# Mutating an antibody Fv against a DUF2470 protein

The target is a DUF2470 domain-containing protein from a Gammaproteobacteria bacterium.

Target sequence: MKKLSEDDKDGIIEHMNSDHPDAVLLYLRHYAKLPLSESGVIVDVEENEIKVKATIRNKNSGELKNAMVVIPLIRRVETIKEAEHVMVEMFLAAKKALEV

Starting Fv, numbered sequentially along each chain: VH: QVQLQQSDAELVKPGASVKISCKASGYTFEKHNMHWAKQKPEQGLEWIGYIIVSKGTTKYNEKFKGKATLTADKSSSTAYMQLNSLTSEDSAVYFCKRSGKTHWGQGTTLTVSS VL: DIQMTQSPASLSVSVGETVTITCRASENIYGWVAWYQQKQGKSPQLLVYAADTLADGVPSRFSGSGSGTQYSLKINSLQSEDFGSYYCQHEFATEHTFGGGTRLEIK

In silico complex, binder last:
Amino acid sequence: MKKLSEDDKDGIIEHMNSDHPDAVLLYLRHYAKLPLSESGVIVDVEENEIKVKATIRNKNSGELKNAMVVIPLIRRVETIKEAEHVMVEMFLAAKKALEV
Amino acid sequence: QVQLQQSDAELVKPGASVKISCKASGYTFEKHNMHWAKQKPEQGLEWIGYIIVSKGTTKYNEKFKGKATLTADKSSSTAYMQLNSLTSEDSAVYFCKRSGKTHWGQGTTLTVSS
Amino acid sequence: DIQMTQSPASLSVSVGETVTITCRASENIYGWVAWYQQKQGKSPQLLVYAADTLADGVPSRFSGSGSGTQYSLKINSLQSEDFGSYYCQHEFATEHTFGGGTRLEIK
Repeated sequence: MKKLSEDDKDGIIEHMNSDHPDAVLLYLRHYAKLPLSESGVIVDVEENEIKVKATIRNKNSGELKNAMVVIPLIRRVETIKEAEHVMVEMFLAAKKALEV
Repeated sequence: QVQLQQSDAELVKPGASVKISCKASGYTFEKHNMHWAKQKPEQGLEWIGYIIVSKGTTKYNEKFKGKATLTADKSSSTAYMQLNSLTSEDSAVYFCKRSGKTHWGQGTTLTVSS
Repeated sequence: DIQMTQSPASLSVSVGETVTITCRASENIYGWVAWYQQKQGKSPQLLVYAADTLADGVPSRFSGSGSGTQYSLKINSLQSEDFGSYYCQHEFATEHTFGGGTRLEIK
């Protein structure tokens, strides 16, 4: 089975963090069930999951904290093209579920 | 505020090389990819490629492989594009462009003339 | 690679008119498209991103729409400062290809 190269992972990470930070936020809010997330940065991409450094607001104190969050992908990815499609499928599903 | 300041216009002879710079300010340089684009008046904008500043990883439009080389210097917050083996077809305005809520450099005019 | 086909290539219109510029992607890009305005001699400026989100400071007479492979930029009640060139660009893939552009000229 092919795996994403380190260069492929870097490309996907920088693309999502730079071009689609709103999608990363919806992954946290929907798939990780973190509705008070304010931002997220993908720090790793594997074939079945992504790791996100989340910034989350405490609803009582208003204080922001960082947490490392693992989000399973809806299917295994082995190429950049597969990863791009999965990222957008997850974005659209999260957008619909959160009615945004 | 985000600024991308490109180097001055260049007039060069065919066969030469040129290196265009793009100095970034107003953000953390390594947190965003830097893209480059070519514009000839009649051809519109063409995407050349990008560099992932934090890693030095590059990706090129196939049309520009071997023509363009993208680099970045984190210590000076400056991205570079080198164009090799220049011909009149390389005469254009070249832009650097940050990813995200996109910011463009002012453009660098390259004229390749005998 | 995703191809972006933009139409029309040029358009001659009067101040006060409403125009629509379209962009067709060779495959679904799921609304991950940006629109740029470029005035003569200047760098492109972001108008719309994510298909329909207006960039900060852009007048409300500009709007974007579309889904799937079909996207549009609409300019209501054109002003004299709106003449110039317009480009779509997808941001779905790591490669950010542009549409061929639309030159908007005064009639």

All structures and binding changes here are computed predictions, and none has been confirmed by measurement.

1. Q: In CDR-L1, light-chain W32 packs against target M16, H20, V88 and F91, while A93 in CDR-L3 grazes H15 and E84. Where does W32R/A93S stand against the starting design in predicted binding?
A: Ahead, so it becomes the current lead, the base for further mutations until it is beaten. R32 hydrogen-bonds to target H20, and S93 still only grazes the target. The new bond may outweigh the lost packing, but neither mutation is tested alone.

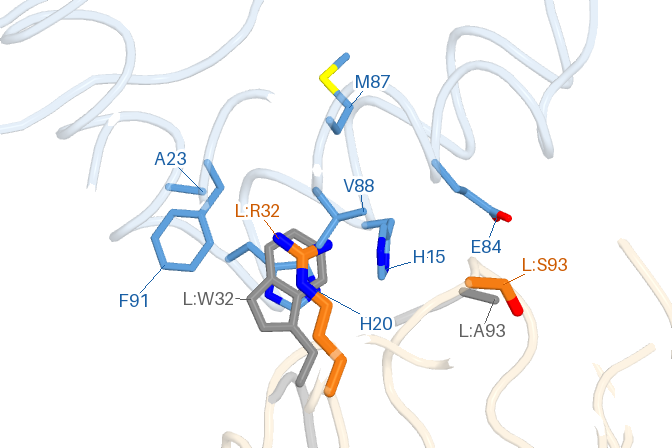
Light-chain W32R/A93S near target H15, H20, E84 and V88, with old side chains gray, new ones orange and target residues blue. These views use one predicted model apiece and draw its polar contacts as dashes; some don't hold up in repeat predictions, and the text doesn't count them.

2. Q: Heavy-chain K31, in CDR-H1, has no steady target contact. Should K31N go into affinity maturation?
A: Yes; it is predicted to boost binding and becomes the current lead. N31 makes no steady contact either, but heavy-chain H35 and Y50 now pack on target E14, while contacts with D7 and S18 lapse. The benefit is presumably indirect.

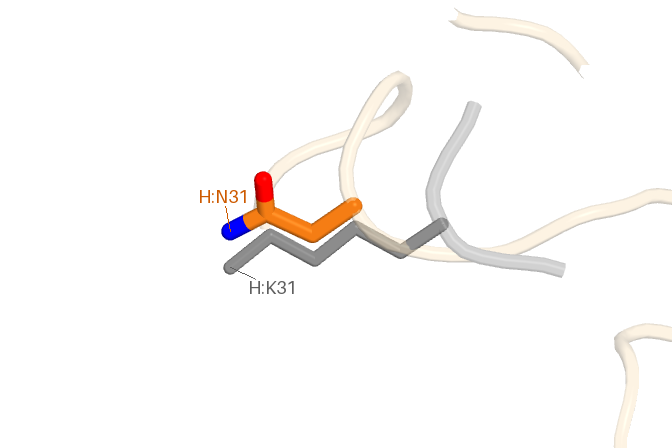
Heavy-chain K31N, with no target residue close enough to draw.

3. Q: Heavy-chain V53, in CDR-H2, sits off the target. Light-chain R32 bonds to target H20 and now also packs on V88 and F91, while light-chain E91, in CDR-L3, lies against D19 and bonds to H20 through its backbone. Is heavy-chain V53T with light-chain R32Y/E91N predicted to bind worse than the current lead?
A: Yes, far worse. Y32 keeps only packing on H20, and N91 only the backbone bond. Those losses may outweigh removing a negative charge beside D19.

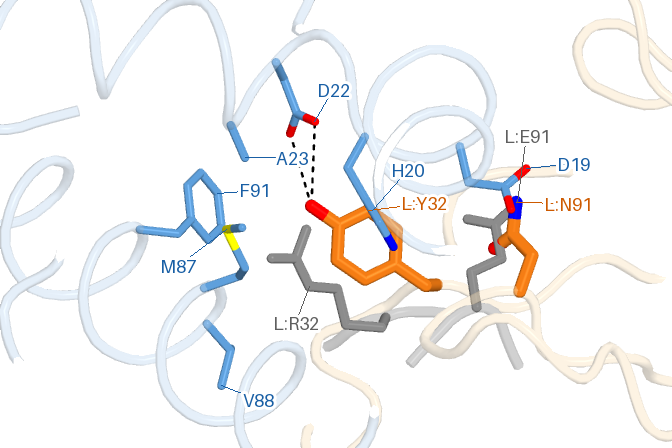
Light-chain R32Y/E91N near target D19, H20, V88 and F91.

4. Q: Light-chain E91 packs on target D19 despite their like charges. Where does E91Y stand in predicted binding?
A: Far behind the current lead, with no reliable pose. The ring may fit poorly, or glutamate may help shape the loop.

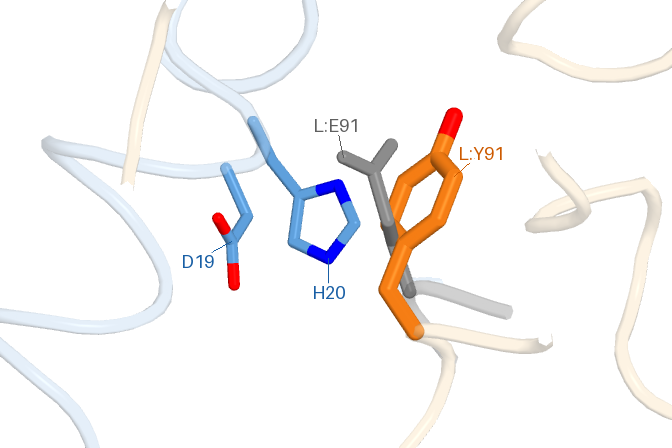
Light-chain E91Y beside target D19 and H20.

5. Q: Light-chain S93 only brushes target H15 and E84. Should S93G go forward?
A: No; it is predicted to undermine binding severely, and no convincing pose emerges. Glycine may loosen CDR-L3, whose backbone bonds to the target on both sides of this position.

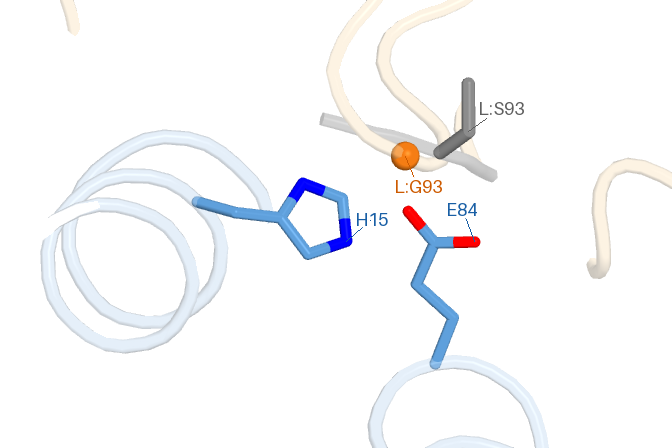
Light-chain S93G laid onto the earlier design's pose, near target H15 and E84.

6. Q: Heavy-chain N33 (CDR-H1) hydrogen-bonds to target E14, and Y50 (CDR-H2) packs on it. Light-chain F92 (CDR-L3) packs on target H85 and V88, with a backbone bond to H15. Is heavy-chain N33V/Y50S with light-chain F92I predicted to bind worse?
A: Yes, much worse, and its placement is uncertain. Removing two aromatic rings may leave gaps, though no single mutation can be blamed.

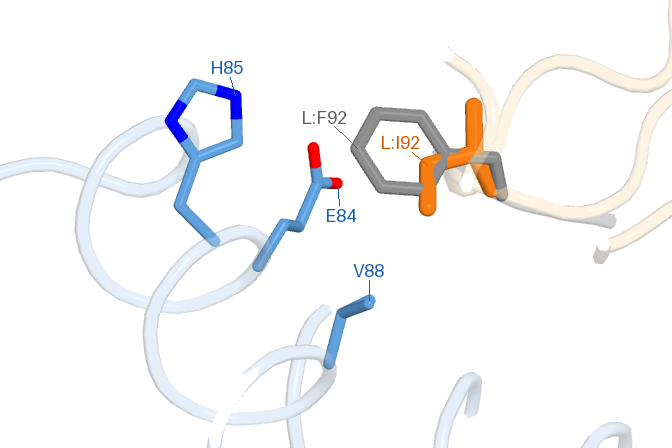
Light-chain F92I near target E84, H85 and V88.

7. Q: Heavy-chain N33 touches only target E14. Where does N33Y stand in predicted binding?
A: About level, so the current lead stays. Y33 packs on target E14, H15, S18 and D19 and hydrogen-bonds to H15 and D19, but heavy-chain H35 and Y50 lose E14. The gains and losses seem to cancel.

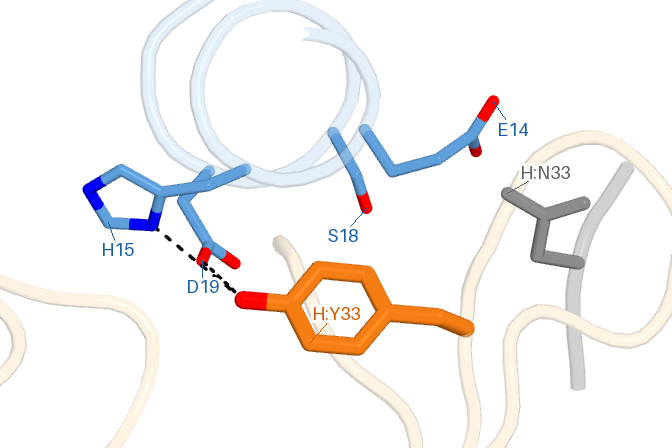
Heavy-chain N33Y among target E14, H15, S18 and D19.

8. Q: Light-chain S93 sits at the edge of target H15 and E84. Should S93R go into affinity maturation?
A: Yes; modelled binding improves, making this the current lead. R93 packs on target K81 and E84 and forms a salt bridge with E84. That bridge probably outweighs the repulsion from K81.

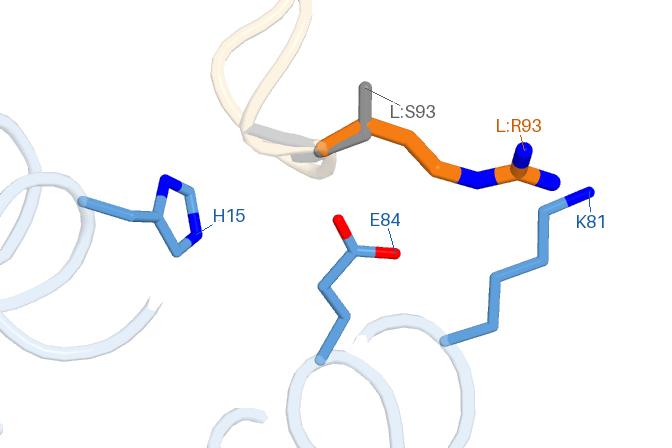
Light-chain S93R near target H15, K81 and E84.

9. Q: Light-chain R93 pairs with target E84, while its neighbor T94 packs on H15 and bonds to E84 through its backbone. Is R93S/T94S predicted to bind worse?
A: Yes. S94 still packs on H15, but both bonds to E84 disappear. A new salt bridge from light-chain E27 to target K81 apparently cannot compensate.

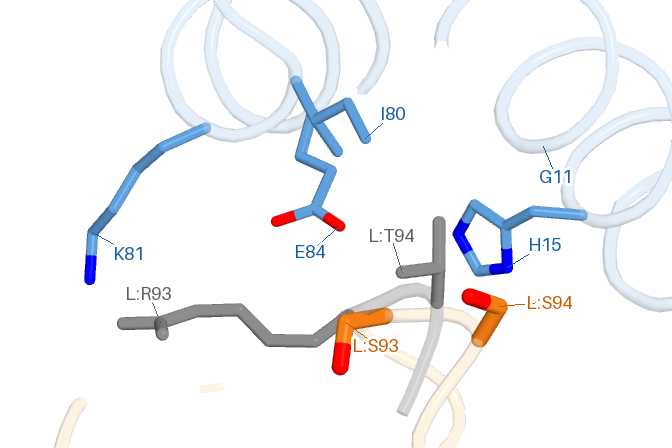
Light-chain R93S/T94S near target H15, K81 and E84.

10. Q: Light-chain F92, R93 and T94 all engage target E84, with F92 also covering H85 and V88. Where does F92L/R93Y/T94M stand in predicted binding?
A: Far behind. Y93 hydrogen-bonds to target H85 and M94 reaches G11 and I80, but L92 packs only on V88 and the salt bridge is gone. Losing the ring at 92 and the charge at 93 may both matter.

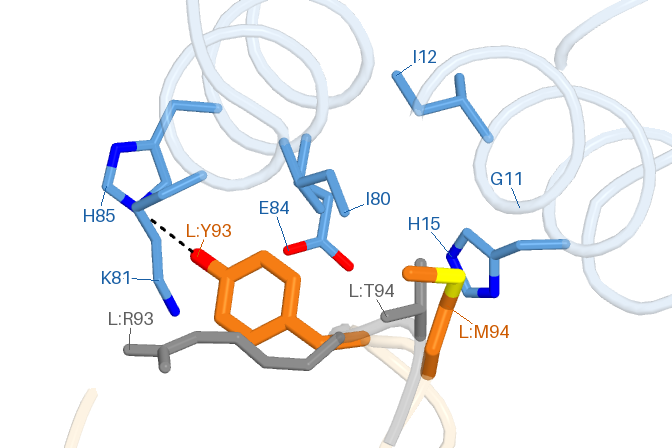
Light-chain R93Y/T94M near target G11, I80, E84 and H85.

11. Q: Heavy-chain V53 has no lasting target contact. Should V53P go forward?
A: No; predicted binding drops sharply. P53 also stays off the target, yet the pose shifts and heavy-chain contacts with target E14 and S18 are lost. Proline may distort CDR-H2.

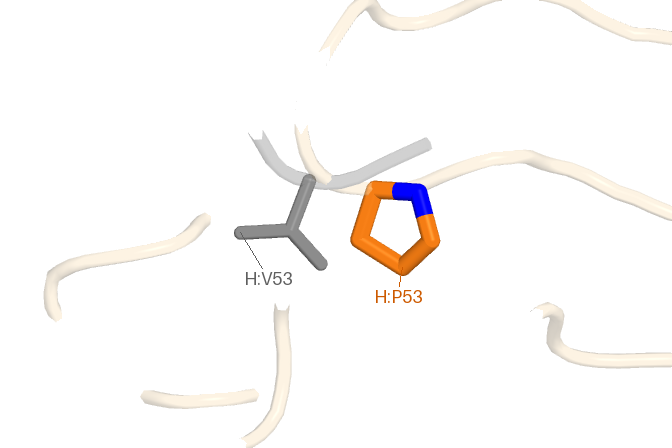
Heavy-chain V53P, with no target residue within drawing range.

12. Q: Heavy-chain E30, in CDR-H1, lies off the target, while light-chain E91 meets target D19 and H20, and R93 pairs with E84. Is heavy-chain E30T with light-chain E91N/R93S predicted to bind worse?
A: Yes, by a wide margin. T30 makes no steady contact, N91 loses D19, and S93 touches E84 without a salt bridge. Both light-chain mutations are plausible causes, given variants 3 and 8.

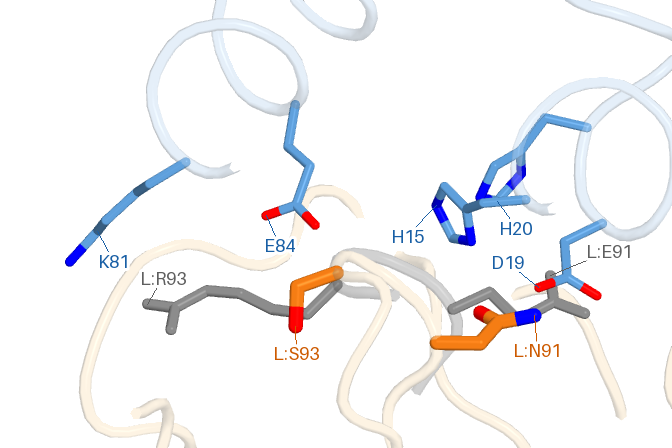
Light-chain E91N/R93S near target D19, H20, K81 and E84.

13. Q: Heavy-chain H32, in CDR-H1, has no steady contact, and N33 bonds to target E14. Light-chain T94 holds target H15 and E84. Where does heavy-chain H32Y/N33M with light-chain T94S stand in predicted binding?
A: Behind. Y32 reaches S18, and M33 packs on E14 without a hydrogen bond. S94 lacks the backbone bond to E84, as in variant 9, so threonine may help position that backbone.

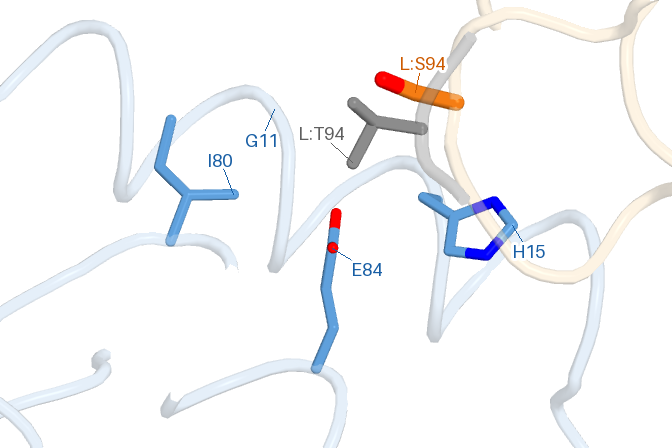
Light-chain T94S near target H15, I80 and E84.

14. Q: Heavy-chain N33 bonds to target E14, and S99 (CDR-H3) skims E14 and S18. Light-chain H96 (CDR-L3) hydrogen-bonds to target D19. Should heavy-chain N33M/S99G with light-chain H96S go into affinity maturation?
A: Yes; it is expected to boost binding and becomes the current lead. M33 packs on E14, G99 skims S18 and S96 loses steady contact. Heavy-chain I52 and T57 gain target E14 and D7, respectively, and light-chain E91 regains a backbone bond to H15. The smaller residues may let the loops settle better, but credit cannot be divided.

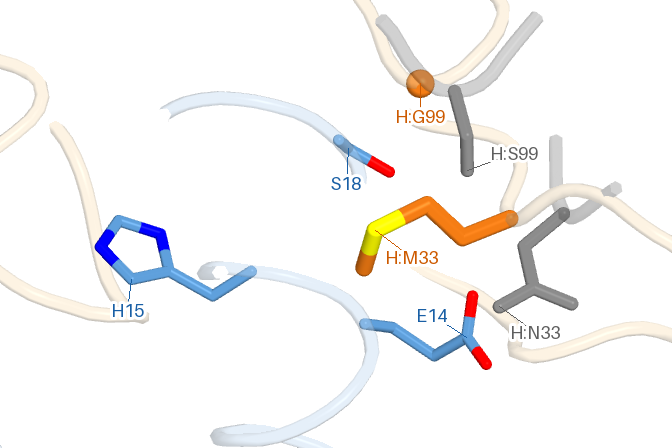
Heavy-chain N33M/S99G near target E14, H15 and S18.

15. Q: Heavy-chain Y50 now just grazes target G11, while light-chain F92 packs on E84, H85 and V88. Is heavy-chain Y50G with light-chain F92M predicted to bind worse?
A: Yes, far worse, with no dependable pose. As in variant 6, both rings go together, and either could be needed for the fit.

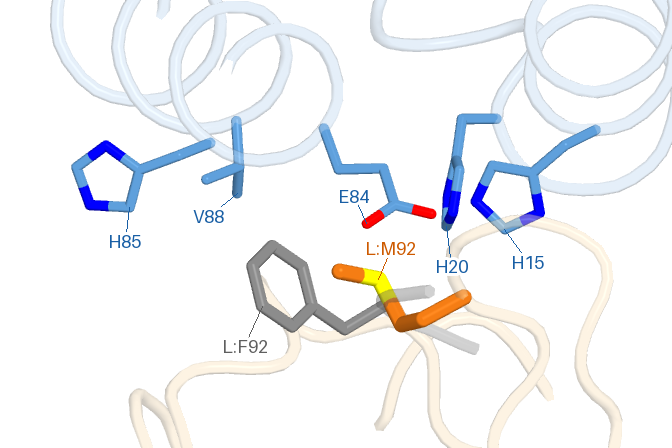
Light-chain F92M laid onto the earlier design's pose, near target E84, H85 and V88.

16. Q: Heavy-chain K101, in CDR-H3, lightly touches target D19. Where does K101V stand in predicted binding?
A: Far behind. V101 has no steady contact, and light-chain R32 and F92 lose packing on target V88 and H85, respectively. Lysine may offset the negative charges of target D19 and light-chain E91.

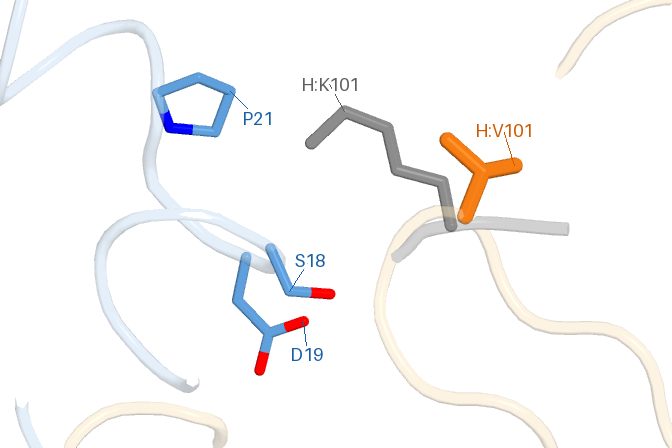
Heavy-chain K101V near target S18, D19 and P21.

17. Q: Heavy-chain M33 packs on target E14, G100 (CDR-H3) brushes S18 and D19, and the backbone of light-chain E91 bonds to H15 and H20. Should heavy-chain M33F/G100S with light-chain E91K go forward?
A: No; modelled binding falls steeply and the Fv docks differently. F33 spreads over target E14, H15 and S18, but K91 has no steady contact, even with the oppositely charged D19. Losing the backbone bonds at 91 may contribute.

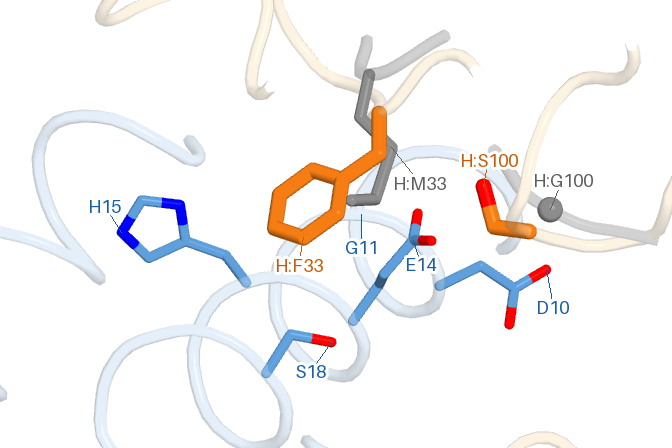
Heavy-chain M33F/G100S, with the old binder laid onto the new pose, near target D10, E14, H15 and S18.

18. Q: Heavy-chain Y50 makes only glancing contact with target G11. Is Y50T predicted to bind worse?
A: Yes, much worse. T50 has no steady contact and the pose changes. So small a lost contact hardly explains this; the ring may instead support the surrounding loops.

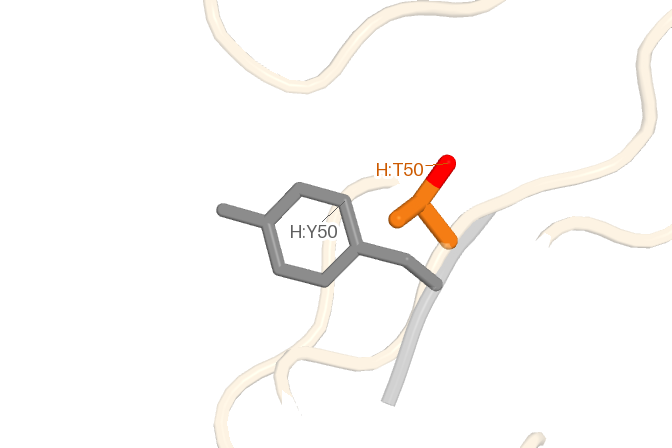
Heavy-chain Y50T, with the old binder laid onto the new pose and no target residue close enough to draw.

The best design overall is variant 14, predicted to bind far better than the start and with a confidently modelled interface. It carries heavy-chain K31N/N33M/S99G and light-chain W32R/A93R/H96S.

Final sequence: VH: QVQLQQSDAELVKPGASVKISCKASGYTFENHMMHWAKQKPEQGLEWIGYIIVSKGTTKYNEKFKGKATLTADKSSSTAYMQLNSLTSEDSAVYFCKRGGKTHWGQGTTLTVSS VL: DIQMTQSPASLSVSVGETVTITCRASENIYGRVAWYQQKQGKSPQLLVYAADTLADGVPSRFSGSGSGTQYSLKINSLQSEDFGSYYCQHEFRTESTFGGGTRLEIK

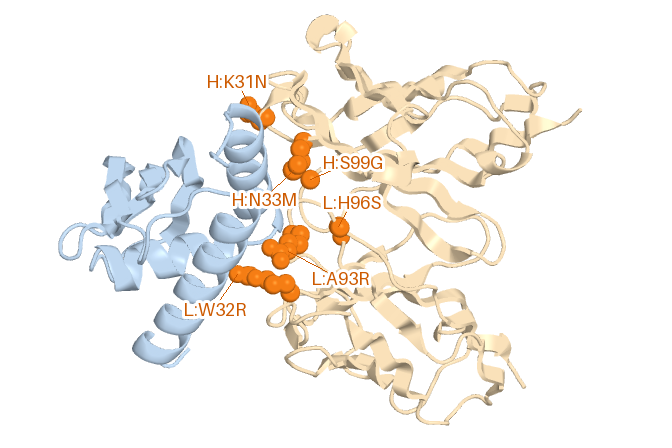
The final complex, with the target pale blue, the binder pale orange and side chains that differ from the start as orange spheres.

Against the target's helical face from I80 to L92, the predictions favor light-chain arginine at 93 to pair with E84, threonine at 94 to pack on I12, H15 and I80 and bond to E84, and aromatic rings at 30 and 92 over H85 and V88. At target H15 and H20 they favor backbone bonds from light-chain E91, with R32 also bonding to H20. Along target D7, D10 and E14, the best model uses heavy-chain M33, I52 and T57 for packing and K55 for a salt bridge to D10.

The predictions also favor keeping heavy-chain Y50 and K101, although both hardly touch the target. They argue against glycine at light-chain 93, proline at heavy-chain 53, and replacing light-chain E91 merely because it lies near target D19. Extra contacts alone, as with heavy-chain Y33, need not improve predicted binding.